# Shaping a minibinder for a DUF4176 protein

The starting design is a 67-residue minibinder that rests two helices and a short strand against its target, a DUF4176 domain-containing protein from Coriobacteriaceae. All structures and binding effects described here come from computation, and none from measurement.

Target sequence: MIECPEFLPLGSVVRLRGSQKTMMVIGRALVMTKDDGSKEYYDYSFCLYPEGLIGDAVVYSNHDCIDEVLFEGYRNDDDAKALAEIAEILPKVTVPRANPQPNEEW

Starting binder: QRIVTGRYSEEAIAAMQAFLARMDSIRQKRDENGEDVDEDIEEAIEDFFDAMDKNMGKNSVWLLAFA

Modelled complex:
Amino acid sequence: MIECPEFLPLGSVVRLRGSQKTMMVIGRALVMTKDDGSKEYYDYSFCLYPEGLIGDAVVYSNHDCIDEVLFEGYRNDDDAKALAEIAEILPKVTVPRANPQPNEEW
Amino acid sequence: QRIVTGRYSEEAIAAMQAFLARMDSIRQKRDENGEDVDEDIEEAIEDFFDAMDKNMGKNSVWLLAFA
């Protein structure tokens, strides 16, 4: 069971705990399948701000790792619908929430 | 920090679309009949994860919900 956080909108700009880098939310509610076939869940994917998505440089982390919200992105009815669908699914997900380590260099 | 790359195959996209359609049907059943759909949702999620396992491979990342 995954507790649903108060998701930020796509395009939100944040700083993660343990990092001086600013990040932009580009995805929400993701499952990763690792090399060994095991799965873990992440609240967010980010790219670097203001660099944007450079190739495949994506950072995955969770809502409780957000230290500061610098800008809240755009919200509309489509965003609200997406969040309602996520909130409906997460309580039924049995994949564990990941516990990523902070990385100041990235 | 974790960097993962990948593309959704046509089969994975079809699985995602099938999951969306199945969830819409479940919601309609709940809304029209007032039924408890918890088992329906759990089964749909299980089938979705299985389909994504078959179509995405290791070292992949995929969305649980999508517009």

The binder's first helix lies against target E85, E88 and I89, while its second runs from target K92 toward K39. Its strand and the loop beyond pair, backbone to backbone, with target A29, V31 and T33.

Each variant is compared with the reference, the best design so far, which is initially the starting design. Substitutions are always in the binder, and target residues are marked as such.

## Variant 1

Q: Helix residues R30 and D38 form salt bridges with target E88 and K92 respectively, and I45 packs against target I89 and K92. What do R30->K, D38->Y and I45->L do together?

A: The predicted effect is negative, and the complex cannot be modelled with confidence. Tyrosine gives up the charge that complements target K92, a plausible cost, though the other substitutions may contribute.

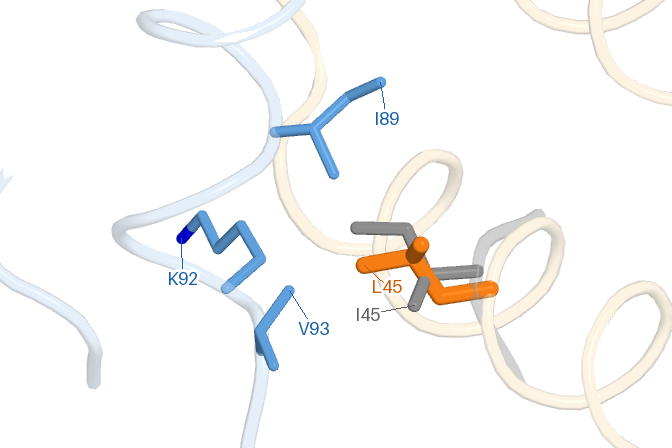
I45->L near target I89, K92 and V93, with the old side chain gray, the new one orange and target residues blue. Dashes in these pictures mark polar contacts in a single prediction; the text counts only contacts that most of the models share.

## Variant 2

Q: D38 pairs with target K92, and the strand's L63 leans on target L30. How do D38->W and L63->Q fare?

A: This variant ranks worse, with no reliable pose. Again a neutral aromatic replaces the acid at 38, which hints that the charge is useful, but the change at 63 is not tested separately.

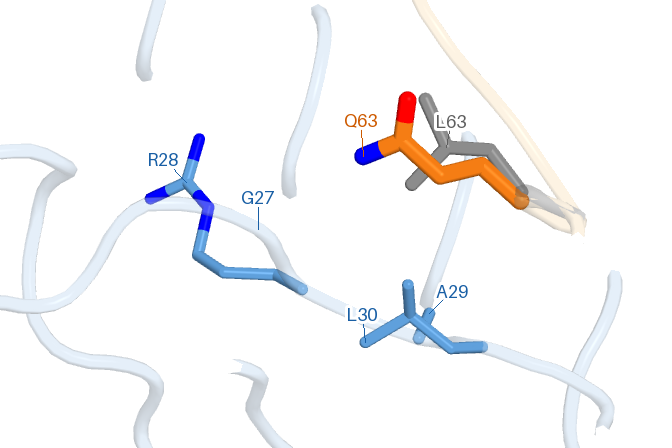
L63->Q beside target R28, A29 and L30.

## Variant 3

Q: Neither R2, near the N-terminus, nor N33, in the first helix, touches the target consistently. What comes of R2->E and N33->G?

A: Predicted binding is essentially unchanged, and the reference stays. The new residues also make no lasting contact, which probably explains why even a charge reversal has so little effect.

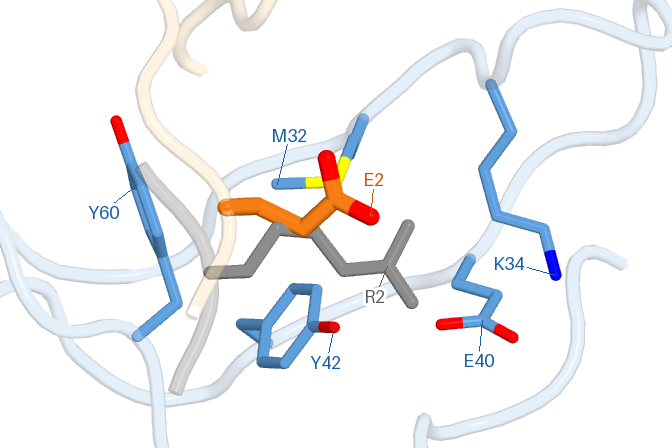
R2->E with target M32, K34, E40, Y42 and Y60.

## Variant 4

Q: Helix residue R27 contacts target E85 and E88, D53 forms a salt bridge with target K39, and strand residue V61 nestles against target L30, M32 and Y60. What about R27->V, D53->W and V61->M?

A: They are predicted to impair binding severely, leaving the binder's placement uncertain. Charge pairing is removed from both helices while a longer side chain enters a hydrophobic patch, and any of these could be responsible.

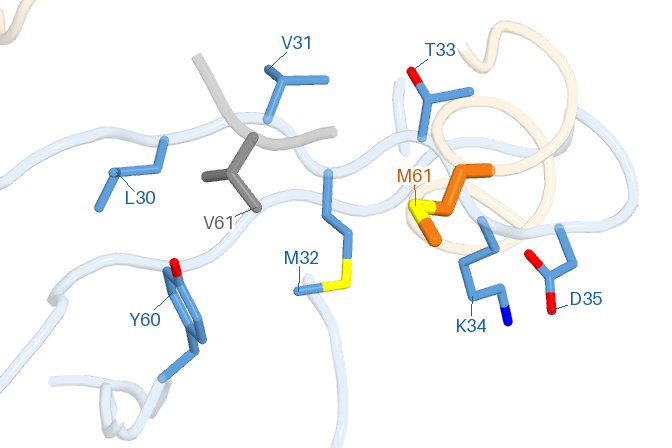
V61->M near target L30, M32 and Y60, overlaid on the reference pose.

## Variant 5

Q: Q1 has no regular target partner. Where the strand begins, K58 rests on target D35, and N59 hydrogen-bonds to target D35 and the T33 backbone. What follows from Q1->F, K58->W and N59->Y?

A: The result is a much poorer predicted binder without a dependable pose. Bulky aromatics may suit the acidic target loop less well than the polar residues they replace.

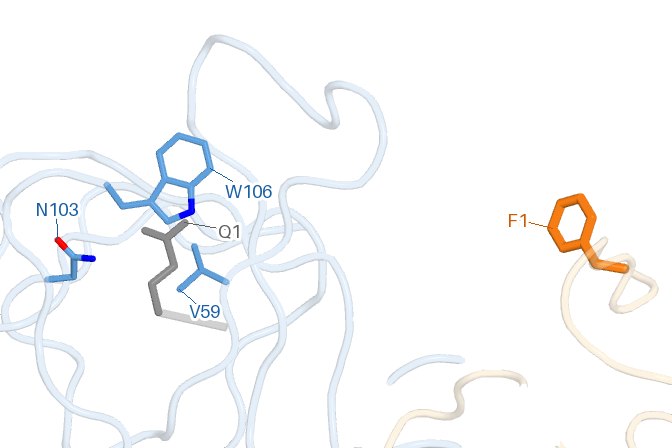
Q1->F with target V59, N103 and W106, superimposed on the reference pose.

## Variant 6

Q: R2 and I3 make no lasting target contact, while A65, in the loop after the strand, touches target I86. What is the effect of R2->E, I3->S and A65->V?

A: The predicted effect is strongly positive, and this variant becomes the reference. V65 packs against target E85 as well as I86, and binder M23 now reaches target E88. E2 and S3 remain without steady partners.

Valine's extra methyl groups plausibly fill space along the target helix. R2->E appeared in a neutral variant earlier, but a contribution from I3->S cannot be excluded.

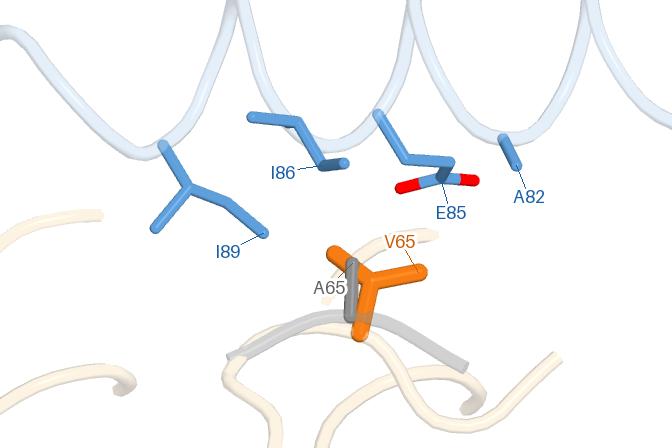
A65->V beside target A82, E85, I86 and I89.

## Variant 7

Q: K58 lies on target D35, and the strand's W62 both covers target V31 and hydrogen-bonds to its backbone. How does the design respond to K58->R and W62->R?

A: It ranks far worse, and no trustworthy pose emerges. Position 58 keeps its charge, so the likelier problem is at 62, where arginine trades an aromatic face for a positive charge near target K39.

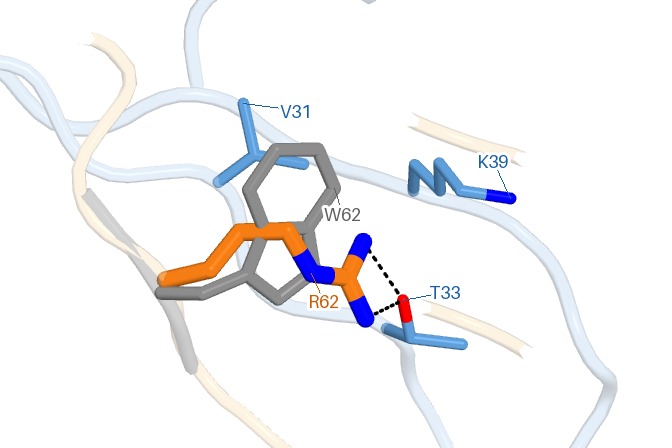
W62->R with target V31, T33 and K39.

## Variant 8

Q: In the first helix, D24 sits near the like-charged target E85. On the strand, S60 pairs with the backbone of target T33, and L63 touches target L30. What do D24->H, S60->T and L63->T bring?

A: Together they are predicted to impair binding. H24 has no consistent contact, T60 keeps the pairing, and T63 exchanges its packing for a hydrogen bond to the target R28 backbone.

Binder L64 gains target I86, but M23 loses target E88 and V65 loses target E85. Those losses may outweigh any relief from charge repulsion.

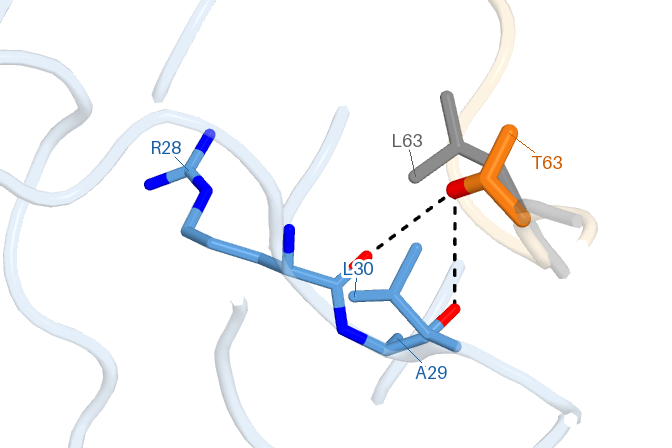
L63->T next to target R28, A29 and L30.

## Variant 9

Q: M23 packs against target E88, R27 now forms salt bridges with target E85 and E88, and W62 covers target V31. Where do M23->R, R27->N and W62->Y lead?

A: They give a far poorer predicted binder. R23 pairs with target E85 and touches target I89, but N27 only grazes target E88. Y62 preserves the tryptophan's contacts. Elsewhere, binder V4 meets target M32 and Y60, I45 loses target I89, and D24 is no longer near target E85.

The loss of R27's salt bridges is a likely cause, and an arginine one turn away apparently cannot compensate.

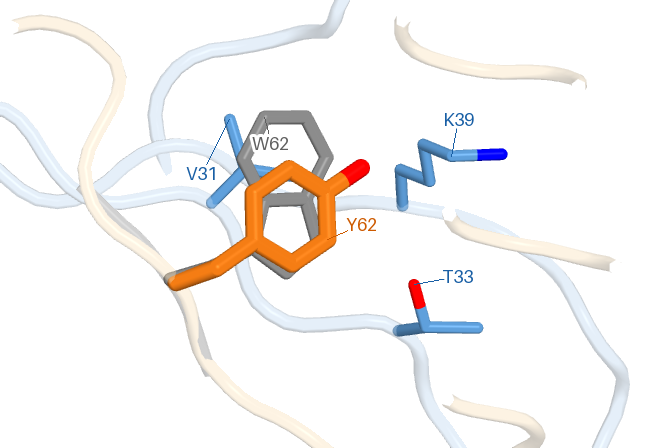
W62->Y near target V31, T33 and K39.

## Variant 10

Q: K58 touches target D35, and S60 pairs with target T33. L64, just past the strand, bonds to the target A29 backbone and packs among target A29, V31 and Y41. What happens with K58->D, S60->I and L64->M?

A: The predicted effect is strongly negative, and the pose is unresolved. Aspartate could repel target D35, while flexible methionine may fit the hydrophobic site less snugly than leucine. Isoleucine's share is unknown.

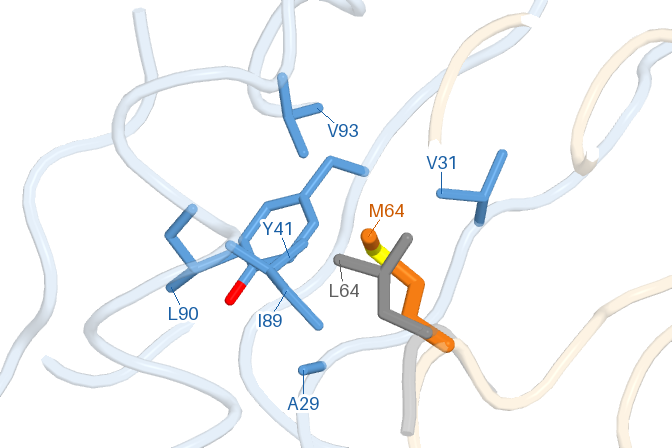
L64->M among target A29, V31, Y41, I89, L90 and V93.

## Variant 11

Q: F19, in the first helix, packs against target I89, K58 against target D35, and S60 pairs with target T33. How do F19->Y, K58->A and S60->N compare?

A: The variant ranks much worse. Y19 scarcely reaches target I89 and A58 has no stable contact, although N60 retains the backbone pairing. Binder V65 gains target I89, M23 loses target E88, and D24 is no longer close to target E85. Thinner packing at both 19 and 58 may explain the decline.

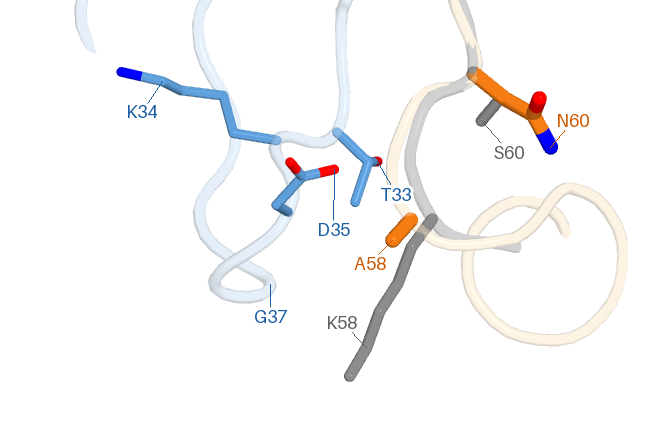
S60->N and K58->A beside target T33, K34, D35 and G37.

## Variant 12

Q: R30 forms a salt bridge with target E88, while W62 and L63 lie on target V31 and L30 respectively. What results from R30->Y, W62->N and L63->V?

A: This set is predicted to impair binding greatly and yields no convincing pose. It removes both a complementary charge and the aromatic cover over target V31, either of which could matter.

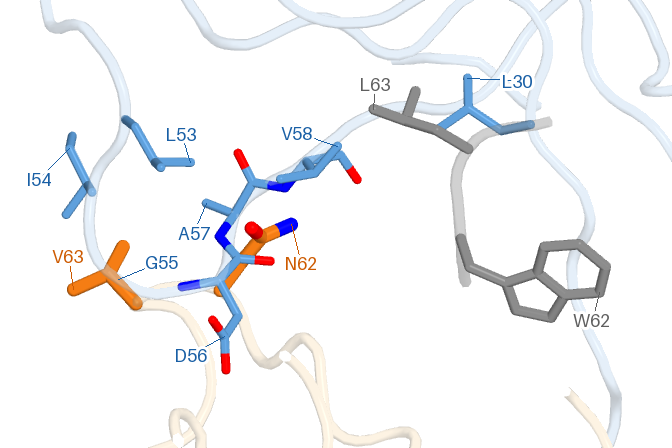
W62->N and L63->V, laid onto the reference pose, with target L30 and L53 through V58.

## Variant 13

Q: E43, in the second helix, has no steady target partner. S60 pairs with target T33, and W62 with target V31. What do E43->Q, S60->T and W62->Y do?

A: They make a better predicted binder, which becomes the reference. Q43 stays clear of the target, and T60 and Y62 keep the existing contacts, so contacts do not explain the gain. Threonine's preference for strands may help.

Both strand substitutions appeared earlier in poorer variants, a reminder that a group's outcome is no verdict on each member.

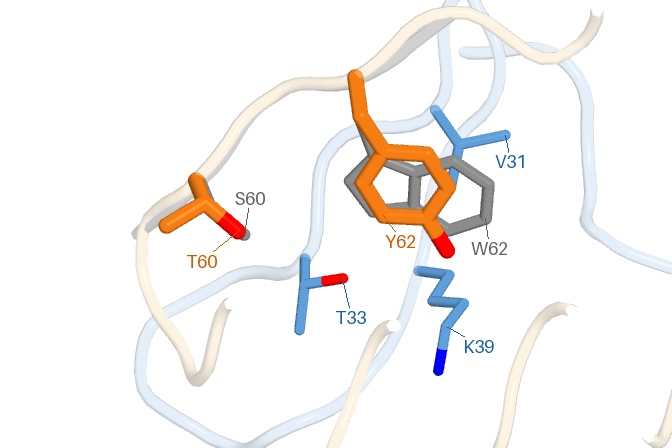
W62->Y and S60->T with target V31, T33 and K39.

## Variant 14

Q: Helix residues M23 and E42 pack against target E88 and K92 respectively, and Y62 covers target V31. What is the outcome of M23->P, E42->D and Y62->F?

A: The design ranks far worse, and its position on the target is in doubt. Proline inside a helix breaks backbone hydrogen bonding, making it the main suspect. The shorter acid and the missing hydroxyl cannot be judged separately.

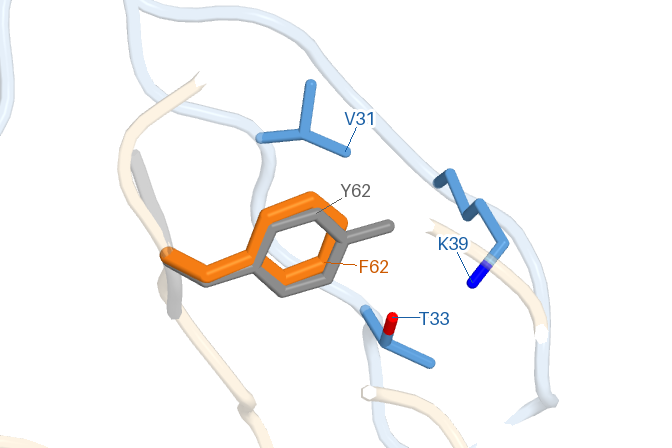
Y62->F near target V31, T33 and K39.

## Variant 15

Q: D38 packs against target K92 and forms a salt bridge with it, while L63 rests on target L30. How do D38->E and L63->P turn out?

A: The pair is predicted to improve binding and is carried forward in the new reference. E38 keeps the packing and salt bridge, P63 only brushes target R28, A29 and L30, and binder L64 gains target I89.

Glutamate retains the charge that the aromatics at 38 lacked, and it suits helices better than aspartate. Proline may stiffen the strand's end and help seat L64, in a way glutamine, threonine and valine would not. Neither substitution is tested alone.

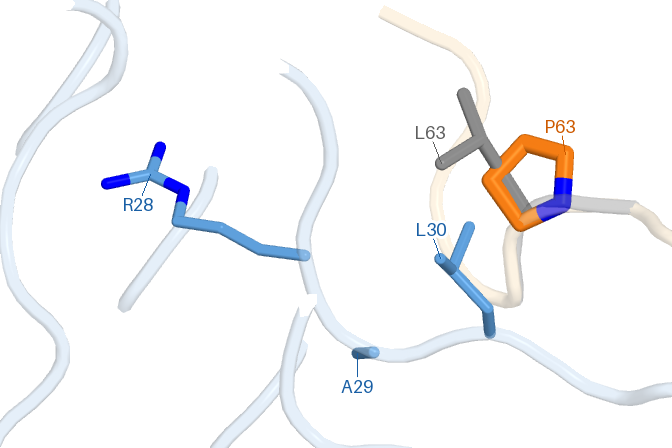
L63->P beside target R28, A29 and L30.

## Variant 16

Q: F49, in the second helix, packs among target V31, K39 and V95, and Y62 also covers target V31. What about F49->Y and Y62->R?

A: The predicted effect is sharply negative, with no credible pose. Arginine at 62 again accompanies a large decline, consistent with a preference for an aromatic ring. The added hydroxyl at 49 may also fit poorly between the target valines.

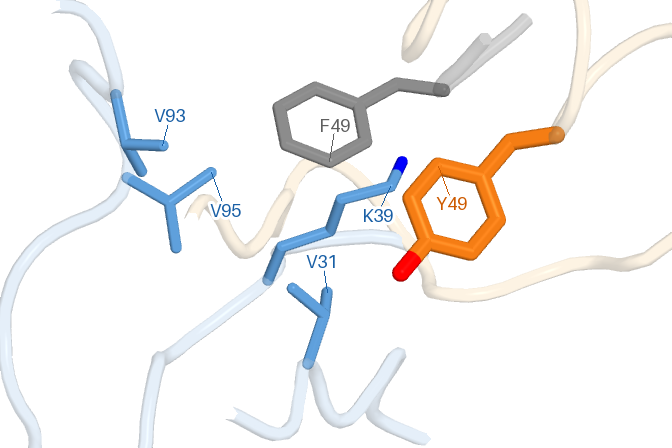
F49->Y with target V31, K39, V93 and V95, overlaid on the reference pose.

## Variant 17

Q: R27 pairs with target E85 and E88, and L64 sits among target A29, V31, Y41 and I89. What do R27->H and L64->Y produce?

A: The variant is a much poorer predicted binder, and its pose cannot be trusted. Histidine is shorter than arginine and mostly uncharged, so it probably cannot sustain the salt bridges. Tyrosine may also crowd the leucine's site.

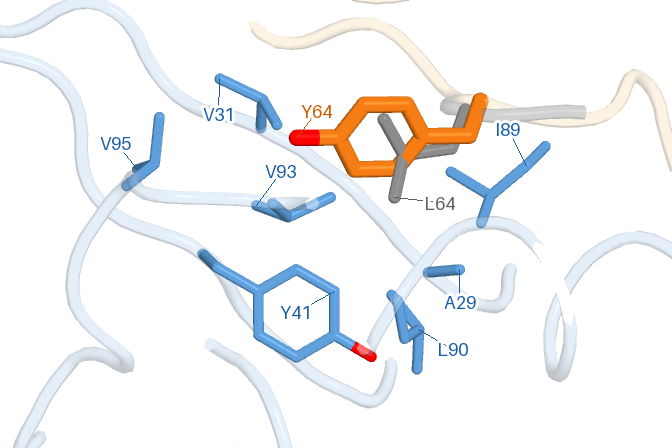
L64->Y among target A29, V31, Y41, I89, L90, V93 and V95.

## The final design

Variant 15 is the best overall. It ranks far better than the start in predicted binding, and its interface is modelled with confidence. It carries R2->E, I3->S, D38->E, E43->Q, S60->T, W62->Y, L63->P and A65->V.

Final binder: QESVTGRYSEEAIAAMQAFLARMDSIRQKRDENGEDVEEDIEQAIEDFFDAMDKNMGKNTVYPLVFA

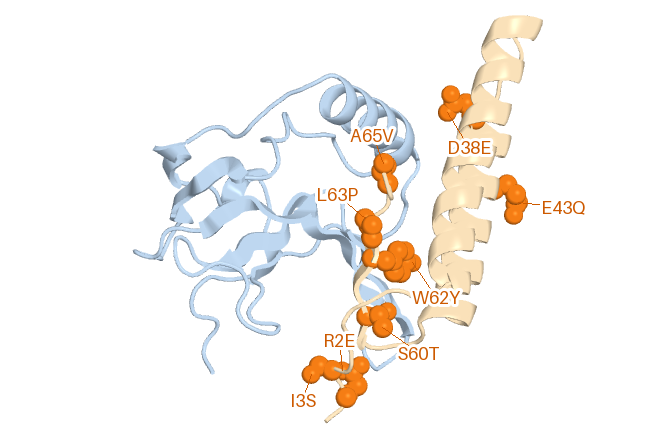
The whole final complex, with the target pale blue, the binder pale orange and side chains that differ from the start as orange spheres.

## What this target wants

Because the substitutions come in groups, these preferences are inferences. The predictions favor a binder whose backbone at 59, 60, 62 and 64 pairs with target T33, V31 and A29, backed by well-fitted hydrophobic side chains. That means valine at 61 against target L30, M32 and Y60, tyrosine or tryptophan at 62 over target V31, and leucine at 64. Valine at 65 packs against target A82, E85 and I86. Threonine at 60 and proline at 63 suit this setting, while binder F19, M23, I45 and F49 extend the packing across target E88, I89 and V95.

Around that core, the predictions favor complementary charges: arginines at 27 and 30 for target E85 and E88, acids at 38 and 53 for target K92 and K39, and lysine at 58 beside target D35. They argue against removing those charges, placing arginine or asparagine at 62, adding bulk at 64, or putting proline within the first helix.